The target is a CinA C-terminal domain-containing protein from Lactobacillaceae.

Target sequence: MDIPTLAKYLAKWKLTLTSAESLTSGTFQTHLAATPEAHDIYPGGFITYATEAKTKILGVPETVIDKCGVVSEEVAKKMAQQARKLAGTHFALGFTGAGGPTPLNGEPVGTVCIGVADRNTSIAKTYHFKGDPESIMAQSRQAGVDLLVSYLAI

Starting minibinder sequence: SNETITTTGEAEIEDRGKKLVLEAELNQKGDKAIINVLIREKDDPEPKVGIPVNLPLERDENGKLVIDVAQEDELKESLAEAIEEFHDKVAKEN

Backbone model:
């Protein structure tokens, strides 16, 4: 499933989506905003590229980042949880990872953690992508869609 | 197979003097299920509110998939909140 198809599904069911984006730098939100359905499903989102922005903008606890690492499933889940809460959406995605060209906090280039949250639950998954930074971002966007589709059982 | 099984349903309720239609889609893939519910007024084809509800399934002693009883209250709460949201949106439009 691609972003335009996901947007049609969300609009049909009156479901709303946001994201908190680190390495993807808002490009998931850009693709979501470009859909005809965006006005009905996407209120806006968060770009928290720097580690401290995750705390200052989203309220991700510094202790979680310090304990788990900025590229971790726990931080990805917390980013998604906070984005969903602050934006008032049904779902949110969280993207954190080593987009390159150099490793981040000991994580190899292409290590990306993606979280999905709704009101009551959240999940996350770790991915190991290959390619340049732009390719890693594109793969991260598609993996975010795939994870949300799996979470929705569709 | 790994395909999603989709079941649809519809119910009519009355709440605060309005006749509401609940349109539901149950999506099942393996032992995971989610219900999406749309709420509209009976005479208005345009839904105003949707809810997603995760329904953890379990197998009974005969292997049949049934709703996890512990989650029944969460479904009721989610539905009640969606009905409140529906009335709030209608009030805002007036």
């Amino acid at each position: 499933m691609d972003i335009p198809t996901l947007a049609k599904y969300l609009a049909k069911w009156k479901l709303t989506l946001t994201s908190a984006e680190s390495l993807t730098s808002g490009t998931f939100q850009t693709h979501l905003a470009a859909t005809p359905e965006a006005h009905d499903i996407y209120p806006g989102g968060f770009i928290t590229y720097a580690t401290e922005a995750k705390t200052k903008i989203l309220g991700v606890p510094e202790t979680v980042i310090d304990k788990c690492g900025v590229v971790s499933e726990e931080v990805a889940k917390k980013m998604a949880q906070q984005a969903r809460k602050l934006a008032g959406t049904h779902f949110a995605l969280g993207f954190t990872g080593a987009g390159g060209p150099t490793p981040l906090n000991g994580e190899p280039v292409g290590t990306v953690c993606i979280g999905v949250a709704d009101r009551n639950t959240s999940i996350a998954k770790t991915y190991h992508f290959k390619g340049d930074p732009e390719s890693i971002m594109a793969q991260s966007r598609q993996a975010g869609v795939d994870l949300l589709v799996s979470y929705l059982a569709i | 197979s790994n395909e999603t099984i989709t079941t649809t349903g519809e119910a009519e309720i009355e709440d605060r003097g309005k006749k509401l239609v609940l349109e539901a889609e149950l999506n099942q893939k393996g032992d995971k299920a989610i219900i999406n519910v749309l709420i509209r007024e009976k005479d208005d084809p345009e839904p105003k509110v949707g809810i997603p509800v995760n329904l953890p399934l379990e197998r009974d002693e005969n292997g049949k998939l049934v709703i996890d009883v512990a989650q029944e209250d969460e479904l009721k709460e989610s539905l009640a909140e969606a009905i409140e949201e529906f009335h709030d949106k209608v009030a805002k439009e007036n």

All structures and binding outcomes described here were computed from models of the complex, not measured.

## Round 1: Positions 29 and 81

Together, Lys29→Phe and Glu81→Asp made a poorer predicted binder than the starting design, which remained the reference. The binder's Lys29, on strand 2, had grazed target Ala153 and Ile154, while Glu81, on helix 1, had formed a salt bridge with target Arg119. The shorter aspartate may have reached that arginine less easily, but the variant could not be placed reliably, and neither substitution was tested alone.

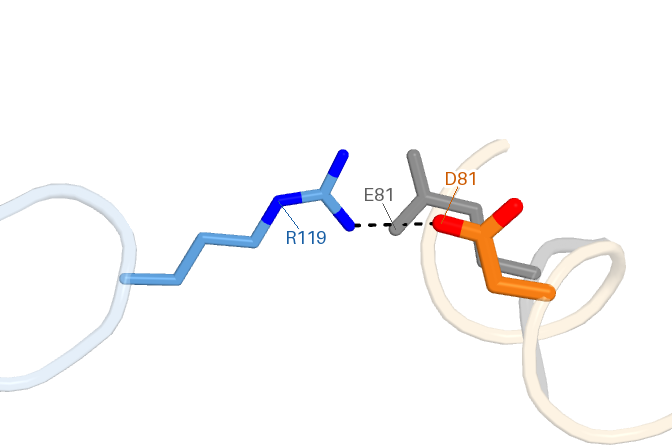
Glu81→Asp beside target Arg119, with the old side chain in gray, the new one in orange and target residues in blue. Dashes in these pictures mark polar contacts in a single prediction; the text goes by what most predictions agree on, which may be fewer bonds.

## Round 2: Position 32

Lys32→Ser left computed binding about level and was not kept. The strand 3 lysine had rested against target Ala153. The serine variant's placement was uncertain, but the outcome suggested that this contact contributed little.

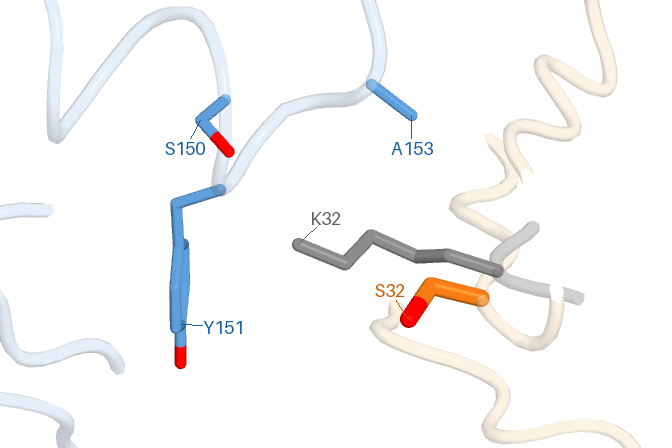
Lys32→Ser with target Ser150, Tyr151 and Ala153.

## Round 3: Position 52

Pro52→Ala brought a large predicted gain and became the reference. On strand 4, the proline had lain against target Leu15, His90 and Phe91; alanine kept Leu15 and Phe91. Elsewhere, binder Asn54 gained a hydrogen bond to the backbone of target Tyr151, and binder Glu74 and Glu77 formed salt bridges with target Arg119. The binder's Thr4 and Asn27 lost hydrogen bonds to target Ala153 and Tyr9, respectively.

Proline restricts the backbone and lacks an amide hydrogen, so it often suits a β-strand poorly. Replacing it with a small nonpolar residue may have let the strand, and the binder around it, settle better against the target.

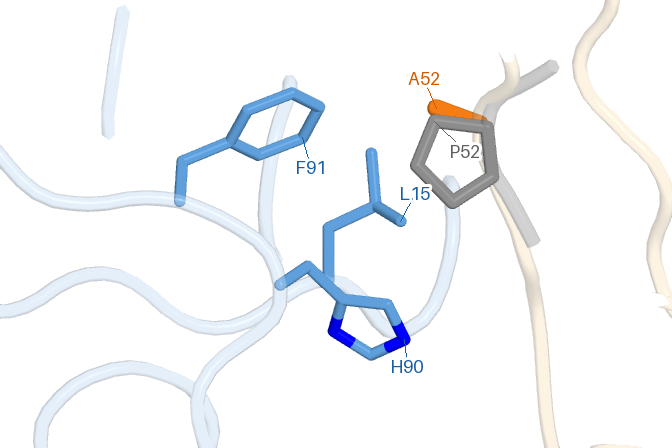
Pro52→Ala with target Leu15, His90 and Phe91.

## Round 4: Positions 36 and 37

With Asn36→Asp and Val37→Ala on strand 3, computed binding went down, and the pair was dropped. Aspartate preserved the asparagine's hydrogen bond to target Tyr9 and its contact with target Trp13, while position 37 still only brushed Trp13. Binder Glu74 lost its salt bridge to target Arg119. Placing a charge among aromatic rings may have been costly, as may losing valine, a good strand former.

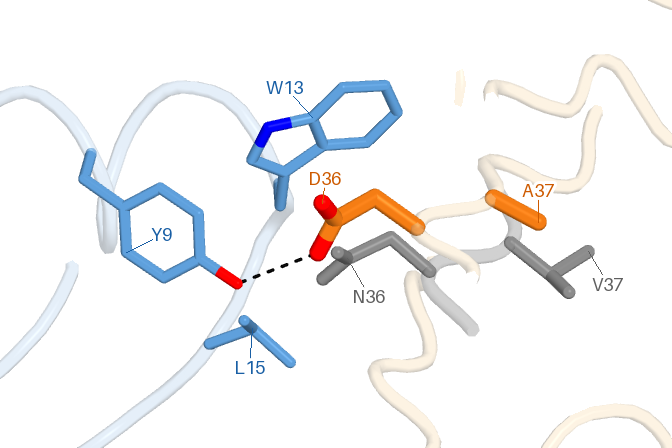
Asn36→Asp and Val37→Ala with target Tyr9, Trp13 and Leu15.

## Round 5: Position 36

Asn36→Phe ranked higher for predicted binding and was carried forward. Phenylalanine gave up the hydrogen bond to target Tyr9 but nestled against Tyr9, Trp13, Leu15, Leu152 and Ile154. Binder Asn27 regained its own hydrogen bond to Tyr9, although binder Glu81 lost a contact with target Arg119. The ring probably helped by covering a hydrophobic patch that the small, polar asparagine had only partly reached.

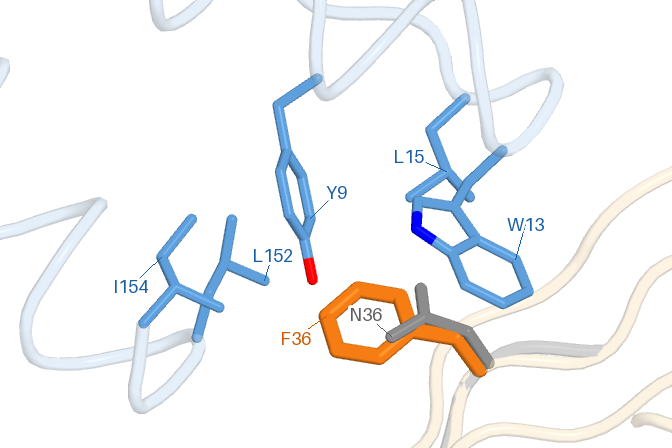
Asn36→Phe with target Tyr9, Trp13, Leu15, Leu152 and Ile154.

## Round 6: Positions 36 and 49

A large predicted loss followed Phe36→Val and Val49→Asn, so the reference stood. Of the phenylalanine's target partners, valine retained only Trp13. Position 49, on strand 4, barely reached target Lys14 before or after. Amid other shifts, binder Lys32 lost a hydrogen bond to target Ser150, and binder Glu74 its salt bridge to target Arg119. Uncovering the hydrophobic patch was a likely cause, though asparagine may also have weakened the strand.

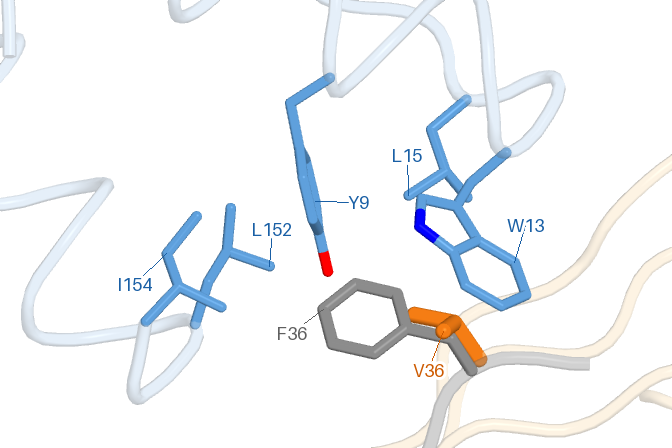
Phe36→Val with target Tyr9, Trp13, Leu15, Leu152 and Ile154.

## Round 7: Positions 36 and 54

The combination of Phe36→Ile and Asn54→Ile was expected to hurt binding and was set aside. Ile36 touched target Tyr9 and Trp13 but missed Leu15, Leu152 and Ile154. On strand 4, Ile54 replaced a hydrogen bond to the backbone of target Tyr151 with a nonpolar contact. Binder Lys32 switched its hydrogen bonding from target Ser150 to Tyr151. Hydrophobicity alone seemed insufficient at position 36, although the second substitution clouded that reading.

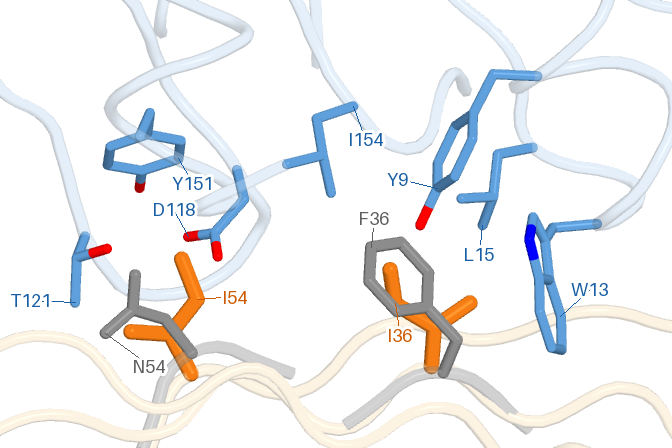
Phe36→Ile and Asn54→Ile with target Tyr9, Trp13, Leu15, Asp118, Thr121, Tyr151 and Ile154.

## Round 8: Position 38

Leu38→Asp gave a poorer predicted binder and was not retained. The strand 3 leucine had leaned on target Trp13 and Lys14. Aspartate kept only Trp13 and formed no salt bridge with the lysine, which binder Pro47 now touched. This site apparently favored a nonpolar side chain, able to lie along the tryptophan ring and the lysine's hydrocarbon stem, over an opposite charge.

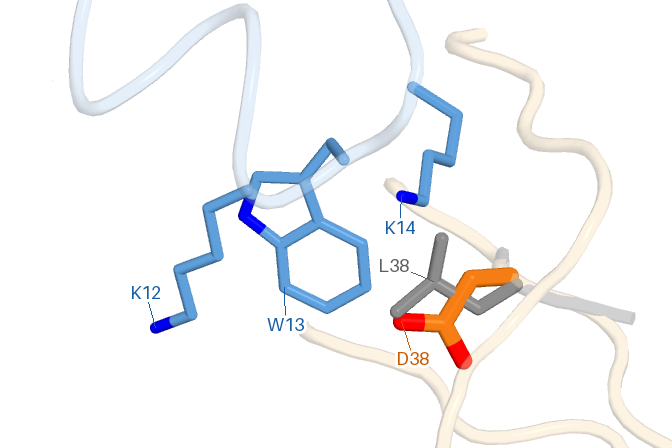
Leu38→Asp with target Lys12, Trp13 and Lys14.

## Round 9: Position 29

Computed binding hardly moved with Lys29→Ala, and the reference was unchanged. The lysine had skimmed target Ala153 and Ile154, and alanine skimmed only Ala153. Binder Asn27 moved its hydrogen bond from target Tyr9 to the Ala153 backbone, and binder Lys32 let go of target Ser150. Lys29 therefore appeared dispensable.

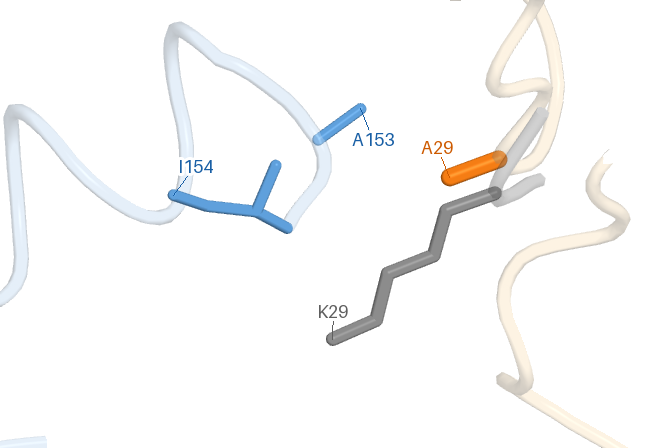
Lys29→Ala with target Ala153 and Ile154.

## Round 10: Positions 49 and 52

Val49→Ala with Ala52→Met sent computed binding sharply down, and both were discarded. Position 49 stayed at the fringe of target Lys14. Methionine kept the alanine's contacts with target Leu15 and Phe91 and added Leu152, but the links from binder Lys32 to target Ser150 and from binder Glu74 to target Arg119 disappeared. The longer side chain may have displaced the binder, or losing Val49 may have loosened strand 4.

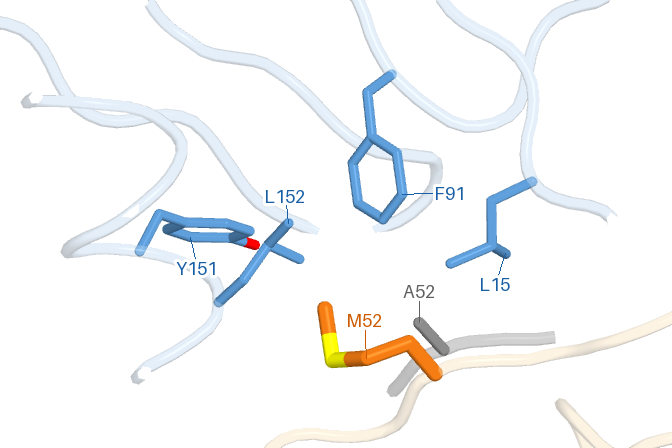
Ala52→Met with target Leu15, Phe91, Tyr151 and Leu152.

## Round 11: Position 27

Asn27→Glu produced a predicted loss and was not adopted. The strand 2 asparagine had hydrogen-bonded to target Tyr9, whereas glutamate made only glancing contact with Tyr9, Ala153 and Ile154. Binder Phe36 also lost touch with target Leu152, and binder Lys32 with target Ser150. A short, neutral amide seemed to fit this edge of the hydrophobic patch better than a longer, charged side chain.

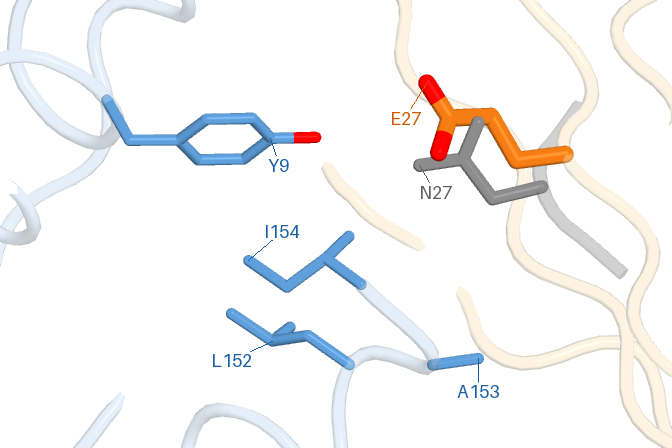
Asn27→Glu with target Tyr9, Leu152, Ala153 and Ile154.

## Round 12: Position 36

Phe36→Trp ranked far lower in predicted binding, so phenylalanine stayed. Tryptophan met the same target residues: Tyr9, Trp13, Leu15, Leu152 and Ile154. Binder Asn27 lost its hydrogen bond to Tyr9, while binder Glu81 gained a contact with target Arg119. These small changes did not explain so large a drop, although the bulkier indole ring may have crowded the site.

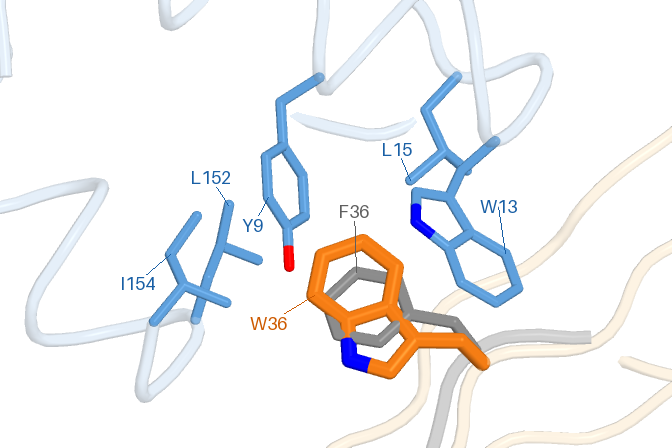
Phe36→Trp with target Tyr9, Trp13, Leu15, Leu152 and Ile154.

## Round 13: Positions 36 and 49

Pairing Phe36→Ile with Val49→Gly was expected to hurt binding severely, and the reference held. The variant had no dependable modeled position, so its contacts could not be read. It lacked the ring that had covered the hydrophobic patch, and flexible glycine may have destabilized strand 4, even though Val49 had scarcely touched target Lys14.

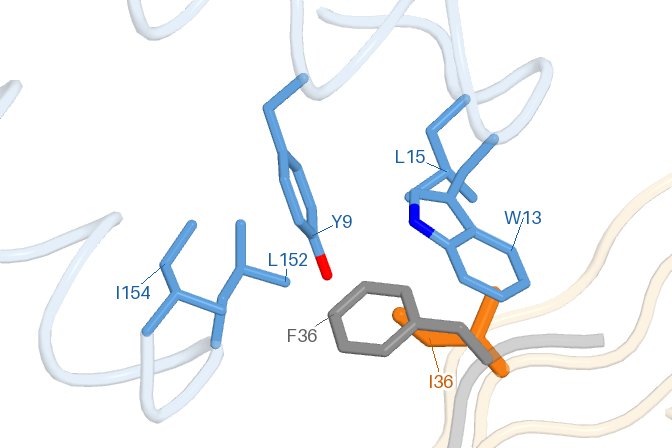
Phe36→Ile with target Tyr9, Trp13, Leu15, Leu152 and Ile154.

## Round 14: Position 32

Lys32→Ser, now tried on the current reference, made no appreciable difference to computed binding and was not kept. Here the lysine had hydrogen-bonded to the backbone and side chain of target Ser150, whereas serine made no lasting target contact. Those bonds were evidently worth little, perhaps because water could replace them.

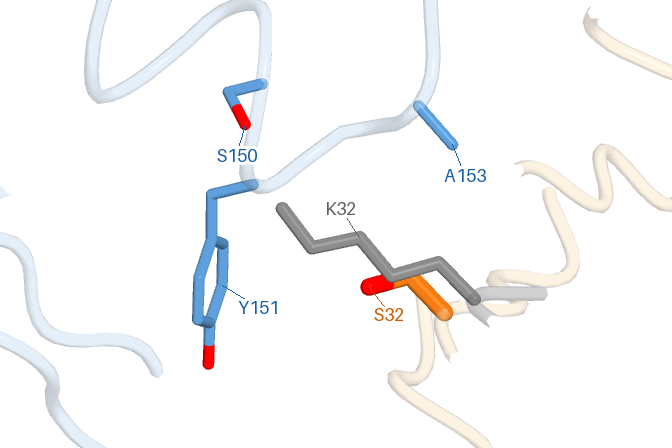
Lys32→Ser with target Ser150, Tyr151 and Ala153.

## Round 15: Positions 23 and 29

Computed binding went up with Glu23→Met and Lys29→Arg, both on strand 2, and the pair entered the reference. Methionine, like glutamate, only grazed target Trp13. Arginine rested against target Ala153, which the lysine had merely brushed, and binder Asn27 exchanged its hydrogen bond to target Tyr9 for one to the Ala153 backbone. Closer contact with Ala153 or removal of a charge near Trp13 could have helped, but their contributions could not be separated.

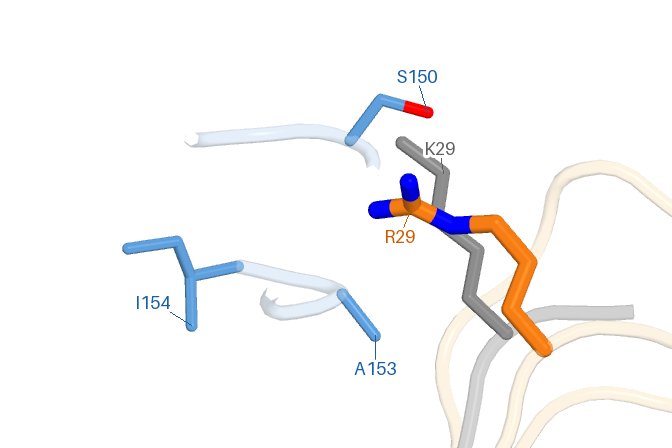
Lys29→Arg with target Ser150, Ala153 and Ile154.

## Round 16: Positions 48 and 50

Lys48→Ala and Gly50→Arg, on strand 4, caused a large predicted loss and were rejected. Lys48 had made slight contact with target Lys14, and the backbone of Gly50 had hydrogen-bonded to target His90. The variant's placement was too uncertain to interpret. Arginine may have been too bulky for such a close backbone approach, though it was not tested alone.

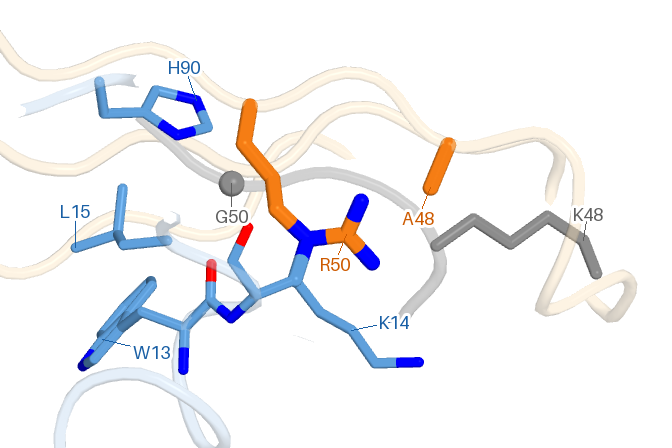
Gly50→Arg and Lys48→Ala with target Trp13, Lys14, Leu15 and His90.

## What the predictions favor

The best design came from round 15 and carried Glu23→Met, Lys29→Arg, Asn36→Phe and Pro52→Ala. It was a far better predicted binder than the start, with a confidently modeled interface.

Final sequence: SNETITTTGEAEIEDRGKKLVLMAELNQRGDKAIIFVLIREKDDPEPKVGIAVNLPLERDENGKLVIDVAQEDELKESLAEAIEEFHDKVAKEN

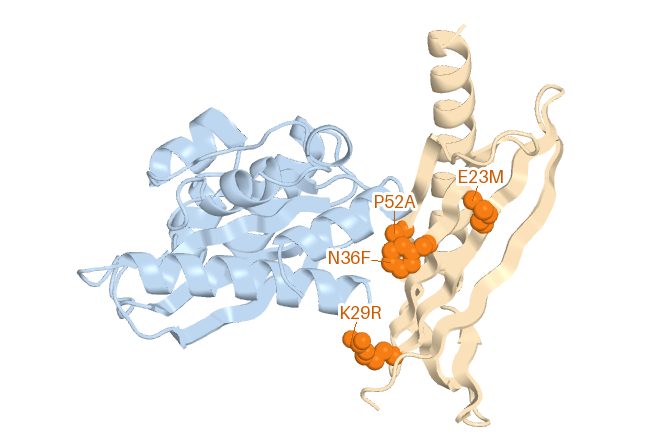
The final complex, with the target in pale blue, the binder in pale orange and side chains that differ from the start as orange spheres.

The predictions favored a hydrophobic center, with binder Phe36 spanning target Tyr9, Trp13, Leu15, Leu152 and Ile154, flanked by the nonpolar Ile34 and Leu38. On binder strand 4, they favored a small alanine at position 52 against target Leu15 and Phe91, and the best design retained Gly50, its backbone bonded to target His90.

Around this center, the binder's neutral Asn27 and its Arg29 met target Ala153. Acidic binder residues paired with the target's positive charges: Glu46 with Lys14, and Glu74, Glu77 and Glu81 with Arg119, though none was tested alone. Binder position 32 tolerated serine.

The clearest things to avoid were proline at binder position 52, tryptophan or asparagine at 36, glutamate at 27 and aspartate at 38. Smaller aliphatic residues at 36, bulky ones at 50 or 52, and replacements for Val49 also ranked lower, but only in paired substitutions, so those cautions were less certain.